Scientist: The target is a HicB family antitoxin from a type II toxin-antitoxin system of Negativicoccus succinicivorans.

Its sequence is: MNKRYPAIFTKEGSGKYAVSFPDLDGCYTCGNSPNEAMENAAEASGLFLVSALEDGETVPEPSKLEDITCDENEIVAYVVADINDTQDLRNKT

The starting 87-residue minibinder is: SLIVYFMRLKRGMSKEDILLLLAAAREAFKELSEESAKKAEEVYEEVRKSDSDNLADKVAEKIKKKFGDNVEVEVTEDHIDFTFRID

Backbone model:
Amino acid sequence: MNKRYPAIFTKEGSGKYAVSFPDLDGCYTCGNSPNEAMENAAEASGLFLVSALEDGETVPEPSKLEDITCDENEIVAYVVADINDTQDLRNKT
Amino acid sequence: SLIVYFMRLKRGMSKEDILLLLAAAREAFKELSEESAKKAEEVYEEVRKSDSDNLADKVAEKIKKKFGDNVEVEVTEDHIDFTFRID
């Protein structure tokens, strides 16, 4: 089952974004366009959660988007963490 | 089977920031309703092609037109909030 986590997208100019997750400590990525940043964020968060589950941990509870404080250069949006597709790819190797 | 999706559009967001928000909605809707995901993609492309200023209000108008009763739009001085109800 896929969960949604709020992510902070920090604008780095020319459509580039750095991505961090308040609820997923150590989960970072980036992208050179809005679509790329979103795709990479879904992949990075999915890998983070698969790794946690493989270690016997539970997935973190997502924060509410409206509770996330952001600055002028930051955008908050939900990212769907794709656990099922990530596990499928790893299992097929 | 009814999913509620919240999106906040701050006034003054660039076109690229707005495209990011629309991409997020599209991805969230894909696993719930192919129709809703297509609507989000259509708005994305309309915004991408737009040369307009005052883009926040125009995007809100486009979203309300596409989603009709499946979206509630709340306008404040600083931002526009969207609550989508996707089934």

Where does it sit?

Colleague: All structures and binding effects here are computed, not measured. The binder's first helix lies across target F9, Y17, P34, M38 and I75, while its first strand reaches target R4, Y78, L65 and E66. This design is our initial baseline.

Scientist: The first trial makes the binder substitutions K10Y+D17M. What happens?

Colleague: K10, on the strand, hydrogen-bonds to the backbone of target D71 and E74; D17, on the helix, bonds to target Y17 and touches I75. The variant is predicted to bind much more weakly. It has no reliable placement, perhaps because both polar anchors are replaced.

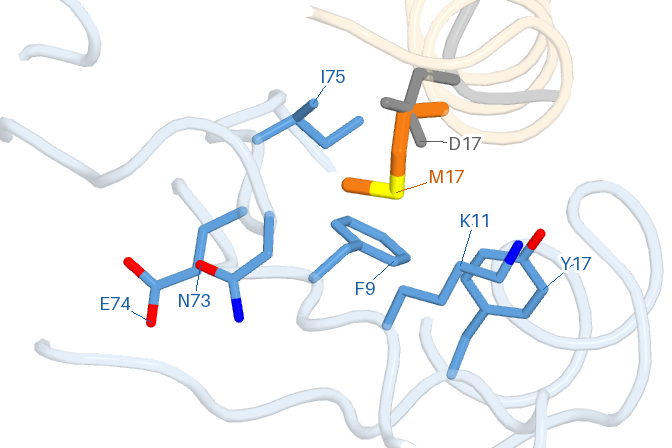
D17M near target K11, Y17 and I75, with the old side chain gray, the new one orange and target residues blue. These views use one predicted model apiece and draw its polar contacts as dashes; the text counts only contacts that most of the models share.

Scientist: What about F6E+M13S+L20R?

Colleague: F6 rests against target L65 and E66, loop residue M13 against target I75, and L20 among target F9, Y17, P34, M38 and I75. These substitutions are expected to reduce affinity sharply. No dependable complex emerges; burying arginine in that hydrophobic patch is plausibly costly.

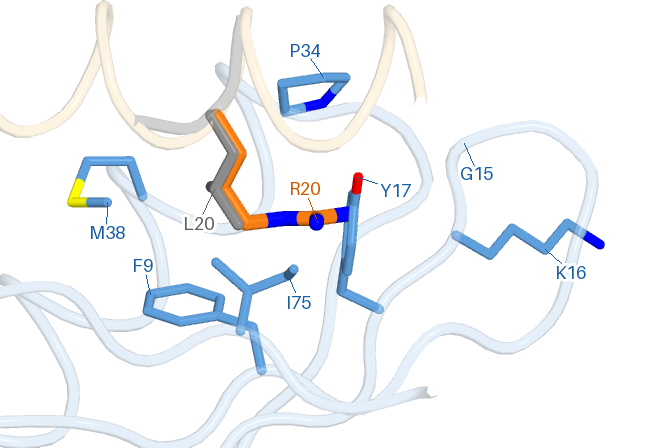
L20R, overlaid on the baseline pose, with target F9, Y17, P34, M38 and I75.

Scientist: And I3T+L20M+E31Q?

Colleague: I3 grazes target R4, L20 fills the hydrophobic patch, and E31 hydrogen-bonds to target N2. The set is predicted to weaken binding greatly. Q31 keeps its bond, but T3 has no stable contact and M20 misses target M38. New contacts elsewhere apparently cannot compensate.

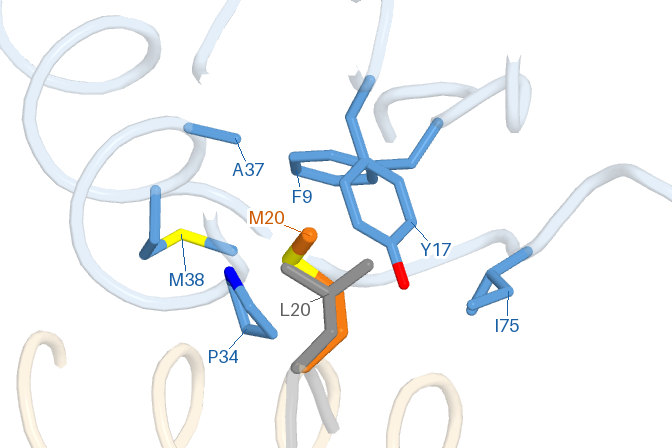
L20M with target F9, Y17, P34, M38 and I75.

Scientist: How does E16A+D17E+A24I fare?

Colleague: E16 touches target G15, both E16 and D17 bond to target Y17, and A24 meets target M38. Much weaker binding is predicted, with no trustworthy pose. Longer side chains at binder positions 17 and 24 may keep the helix from seating.

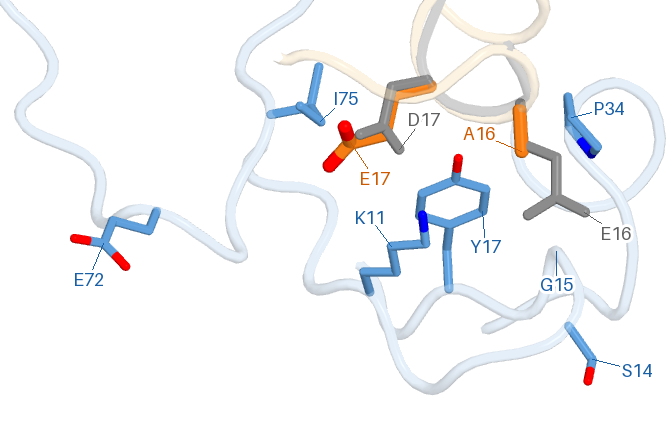
D17E and E16A, overlaid on the baseline pose, near target K11, G15 and Y17.

Scientist: What does L20F+E31S do?

Colleague: It replaces the leucine in the patch and the glutamate bonded to target N2, and is expected to reduce affinity. S31 disengages, F20 and A24 lack contact with target M38, and D17 loses its bonds to target Y17. The bulky ring may displace the helix.

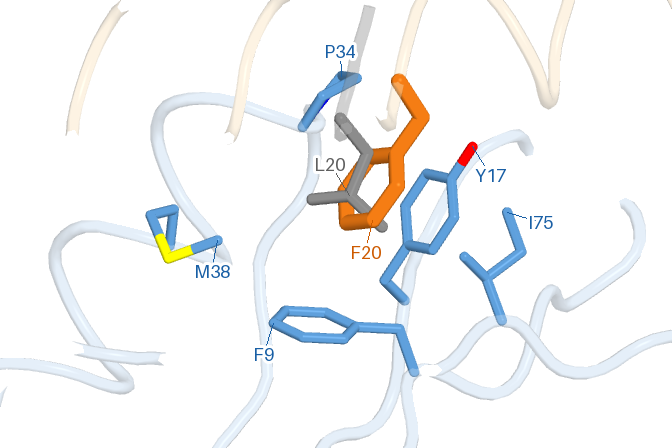
L20F among target F9, Y17, P34, M38 and I75.

Scientist: And K10M+R26D?

Colleague: K10 bonds to the target backbone at D71 and E74, and helix residue R26 to target N35. This pair is predicted to weaken binding. Neither replacement holds a contact, probably because neither side chain can donate those hydrogen bonds.

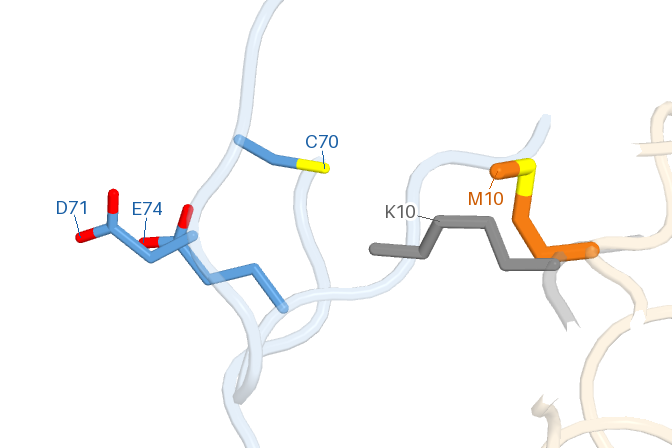
K10M beside target C70, D71 and E74.

Scientist: What comes of Y5H+D17E?

Colleague: Y5 lies against target R4 and Y78, while D17 engages target Y17 and I75. The design is predicted to bind more weakly. H5 only brushes target Y78, E17 retains just target I75, and K10 loses its bonds. Glutamate keeps the charge, but its reach may be unsuitable.

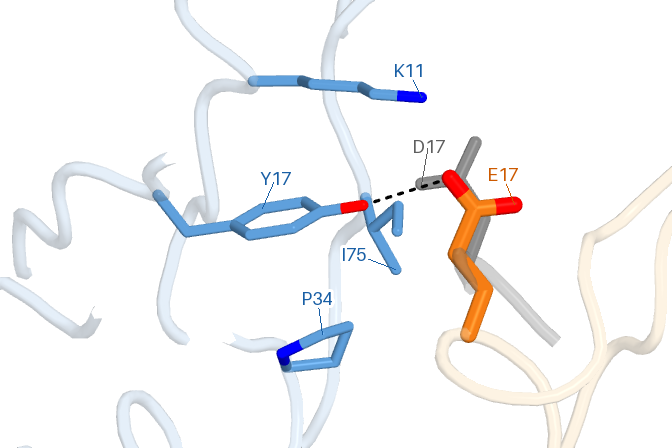
D17E with target K11, Y17, P34 and I75.

Scientist: What about E16D+A23L?

Colleague: E16 touches target G15 and bonds through its backbone to target Y17; A23 hardly reaches target N35. Together the substitutions are expected to enhance affinity, and become the baseline. D16 now rests on target P34, and L23 covers target P34 and N35. That packing may outweigh the loosening of A24 from target M38, though neither substitution is isolated.

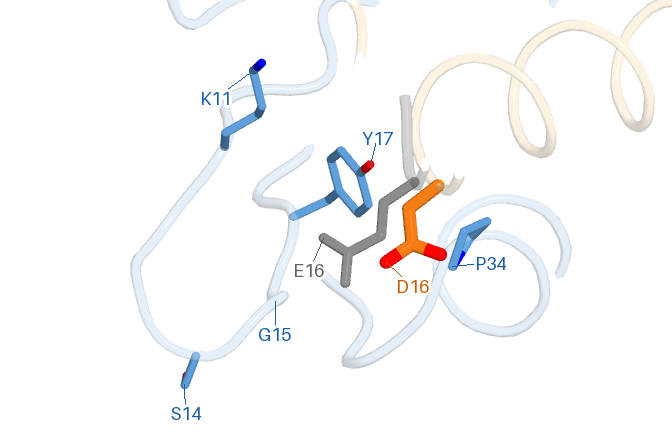
E16D near target G15, Y17 and P34.

Scientist: From there, Y5S+A24N+E31H?

Colleague: Y5 contacts target R4 and Y78, A24 skims target M38, A77 and Y78, and E31 now grazes target V80. A large drop in affinity is expected. The placement is uncertain, but losing the aromatic ring and crowding binder position 24 could both contribute.

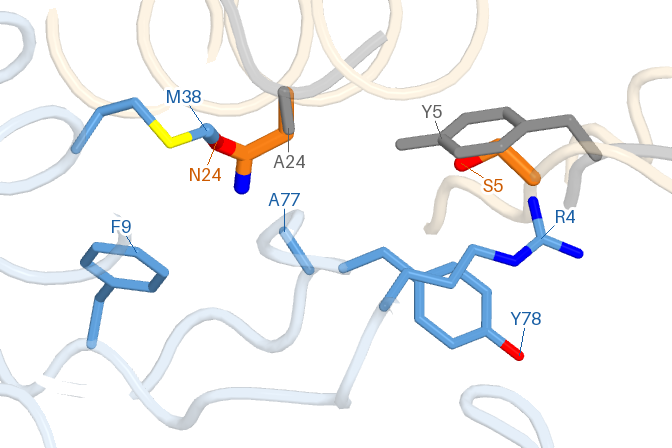
A24N and Y5S with target R4, M38, A77 and Y78.

Scientist: And A24H+A28Q?

Colleague: Both helix alanines make light contact, A24 around target M38 and A28 with target R4 and V80. The pair is predicted to weaken binding severely, leaving no convincing pose. Light contact may mean little spare room here.

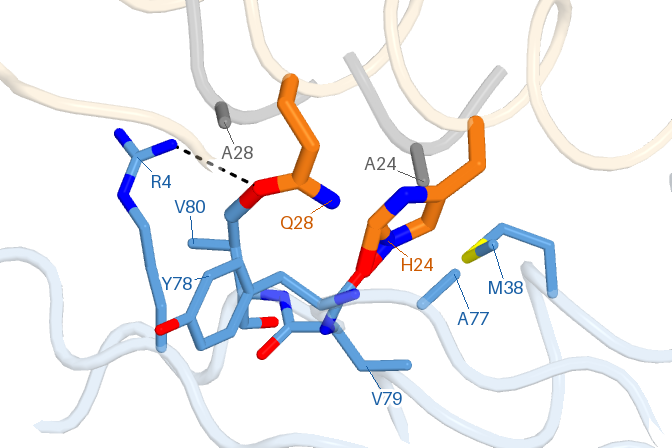
A24H and A28Q facing target R4, M38, Y78 and V80.

Scientist: How about D17V+L20Y+L23W?

Colleague: In this baseline D17 forms a salt bridge with target K11 besides bonding to target Y17. L20 occupies the patch, and L23 covers target P34 and N35. The variant is predicted to bind far more weakly. Its geometry is unresolved; I suspect excess bulk and the missing carboxylate.

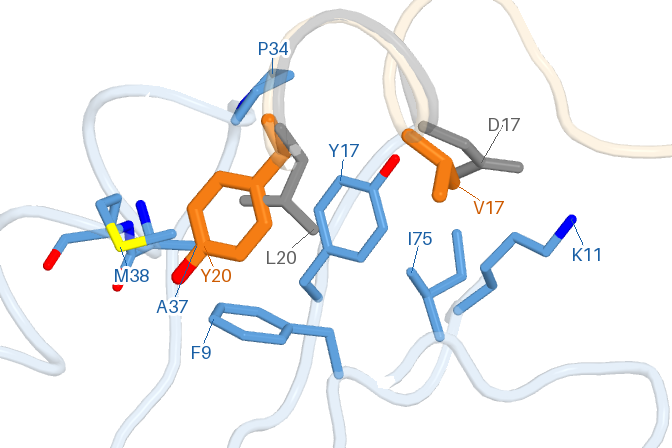
L20Y and D17V, overlaid on the baseline pose, with target F9, K11, Y17 and M38.

Scientist: What happens with L23R+E31S?

Colleague: L23 sits on target P34 and N35, and E31 brushes target V80. Predicted affinity is essentially unchanged, so the baseline stays. R23 hydrogen-bonds to target N35, leans on target M38 and forms a salt bridge with target E39. These gains may offset lost contacts, including the bond from D17's backbone to target Y17.

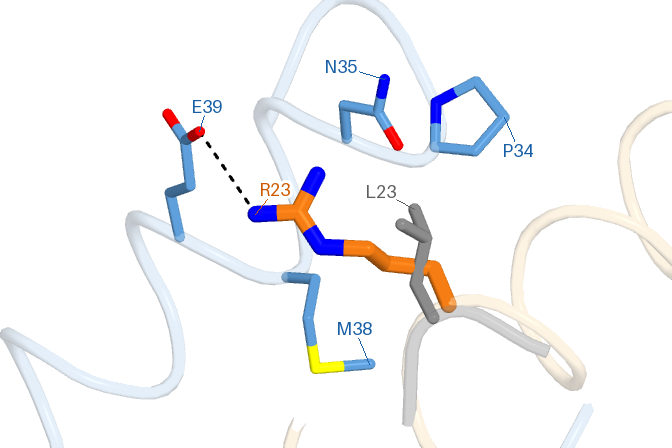
L23R beside target P34, N35, M38 and E39.

Scientist: And L20I+L23Q+E31P?

Colleague: L20 contacts target F9, P34, M38 and I75, with L23 and E31 placed as before. This combination is expected to reduce affinity. I20 picks up target Y17 but loses M38 and I75, Q23 shifts to target N35 and M38, and P31 grazes target N2. Isoleucine's earlier branch may span the patch poorly, and proline may disturb the helix.

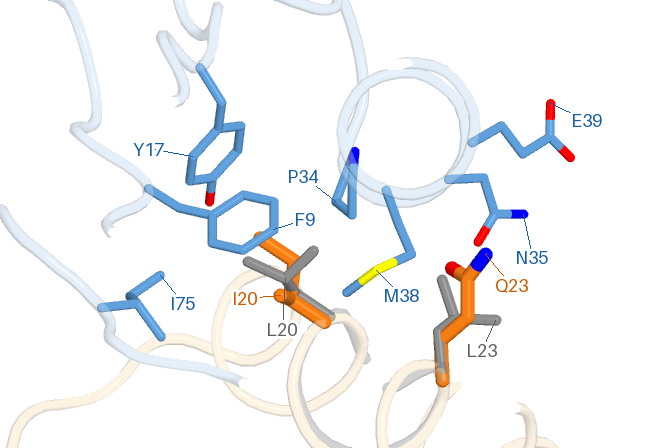
L20I and L23Q with target F9, P34, N35, M38 and I75.

Scientist: What does Y5K+K10Q+E31R do?

Colleague: Y5 meets target R4 and Y78, K10 bonds to the backbone of target E74, and E31 lies by target V80. Binding is predicted to weaken drastically, without a settled pose. Added positive charge near target R4 might be repelled.

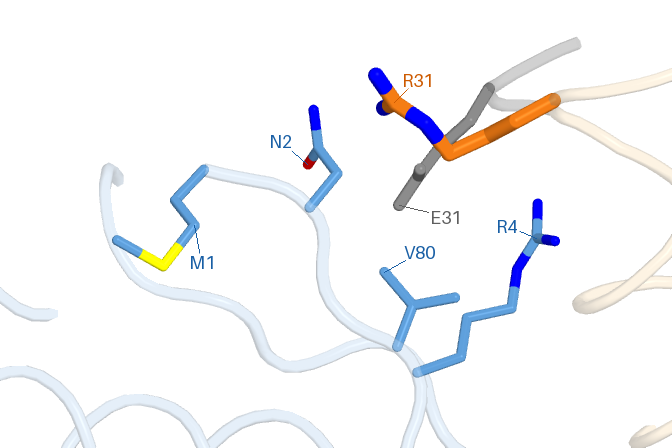
E31R near target M1, N2, R4 and V80.

Scientist: And D17F+L20N+L21M?

Colleague: D17 holds target K11 and Y17, L20 fills the patch, and L21 touches target I75. The design is predicted to bind much more weakly. No reliable arrangement appears, possibly because a nonpolar ring now faces polar partners while an amide faces hydrophobic ones.

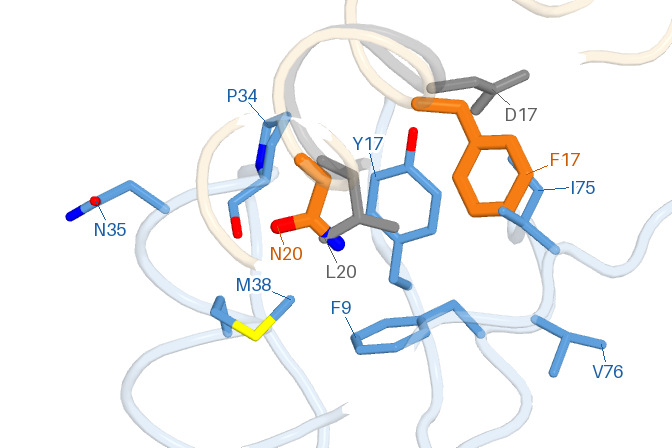
L20N and D17F, overlaid on the baseline pose, with target F9, Y17, M38 and I75.

Scientist: How does R8Q+L21E fare?

Colleague: Strand residue R8 has no lasting target contact, while L21 rests on target I75. The pair is expected to reduce affinity greatly. The complex is too uncertain to read, though a charge against that isoleucine is a plausible penalty.

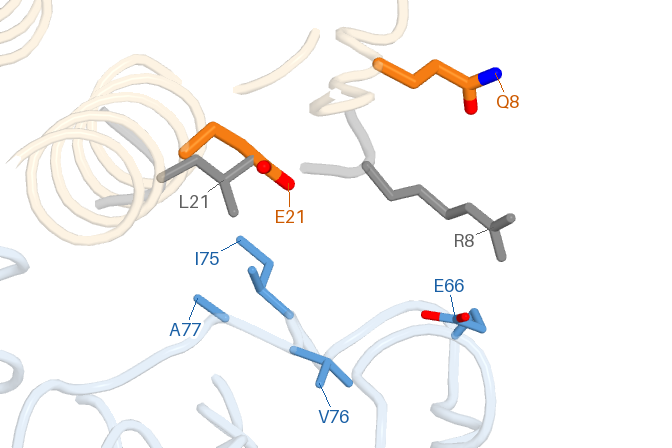
L21E and R8Q with target E66, I75, V76 and A77.

Scientist: What about V4A+L23F+A24V?

Colleague: V4 brushes target R4, L23 covers target P34 and N35, and A24 skims target M38, A77 and Y78. Far weaker binding is predicted. A4's backbone bonds to target R4, F23 meets target N35 and M38, and V24 meets target M38 and A77. However, D16, D17 and L20 each lose contacts, suggesting that the added bulk shifts the helix.

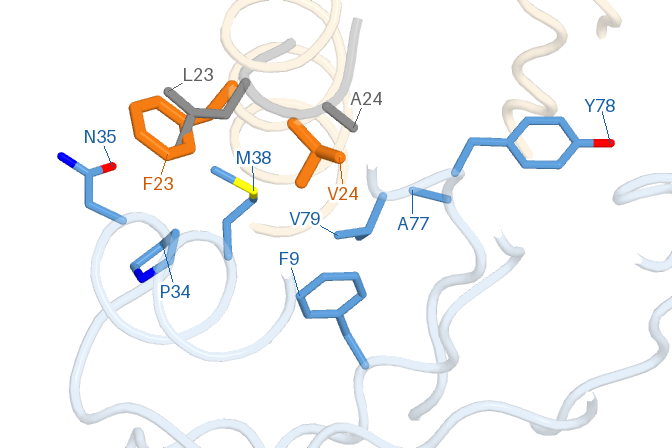
A24V and L23F against target P34, N35, M38 and A77.

Scientist: And L21V+R48E+E77K?

Colleague: L21 contacts target I75; R48, in the binder's second helix, and E77, in a loop, have no persistent target contact. The set is predicted to strengthen binding greatly and becomes the baseline. V21 only grazes target I75, E48 and K77 remain unengaged, and E31 settles against target V80. These contacts don't explain so large a gain, and no single substitution can take credit.

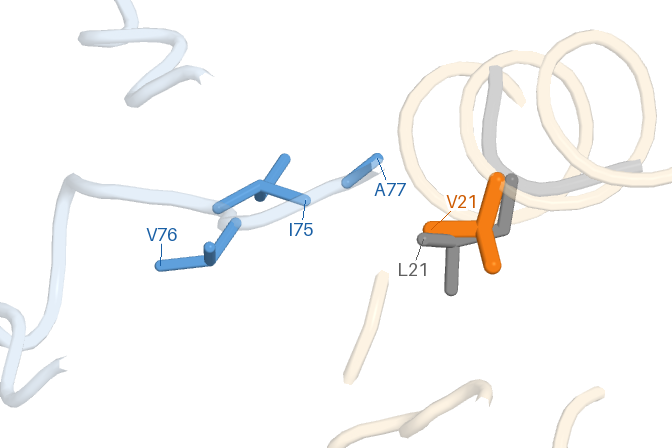
L21V beside target I75, V76 and A77.

Scientist: What comes of Y5F+F6H+L20M?

Colleague: Y5 lies on target R4 and Y78, F6 on target L65 and E66, and L20 spans the patch. The variant is predicted to bind much more weakly. F5 keeps tyrosine's partners, but H6 only skims target L65 and Y78, and M20 loses target I75. Poorer packing at these two positions is the likely cause.

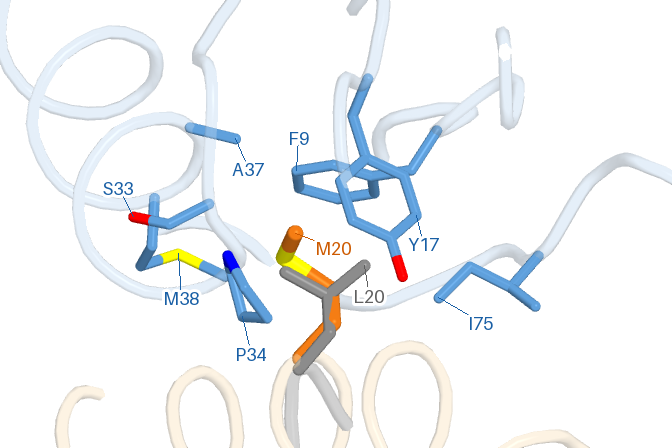
L20M amid target F9, Y17, P34, M38 and I75.

Scientist: Which design is best overall?

Colleague: The one carrying E16D+L21V+A23L+R48E+E77K, which has a confidently modelled interface and is predicted to bind much more tightly than the start.

Its sequence is: SLIVYFMRLKRGMSKDDILLVLLAAREAFKELSEESAKKAEEVYEEVEKSDSDNLADKVAEKIKKKFGDNVEVEVTKDHIDFTFRID

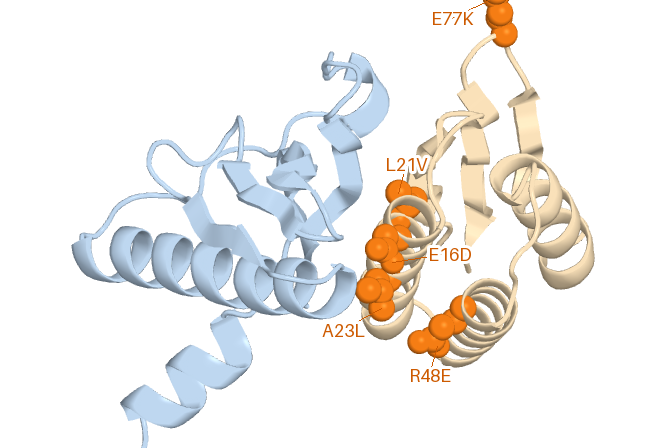
The final complex, with the target pale blue, the binder pale orange and side chains that differ from the start as orange spheres.

Scientist: So what does this target want from a binder?

Colleague: The predictions favor leucine at binder position 20, spanning target F9, Y17, P34, M38 and I75, and aspartate at 17, engaging target K11 and Y17. On the binder's strand, they favor Y5 against target R4 and Y78, F6 against target L65 and E66, and K10 donating hydrogen bonds to the target backbone at D71 and E74.

Binder D16 and L23 are favored together around target P34, although position 23 also appears to accept arginine. V21, E48 and K77 are favored as a group, for unclear reasons.

The predictions argue against enlarging binder A24, putting charge into the hydrophobic contacts at 20 or 21, and even conservative replacements of D17 or L20. Because every trial combines substitutions, each preference for a single position remains an inference.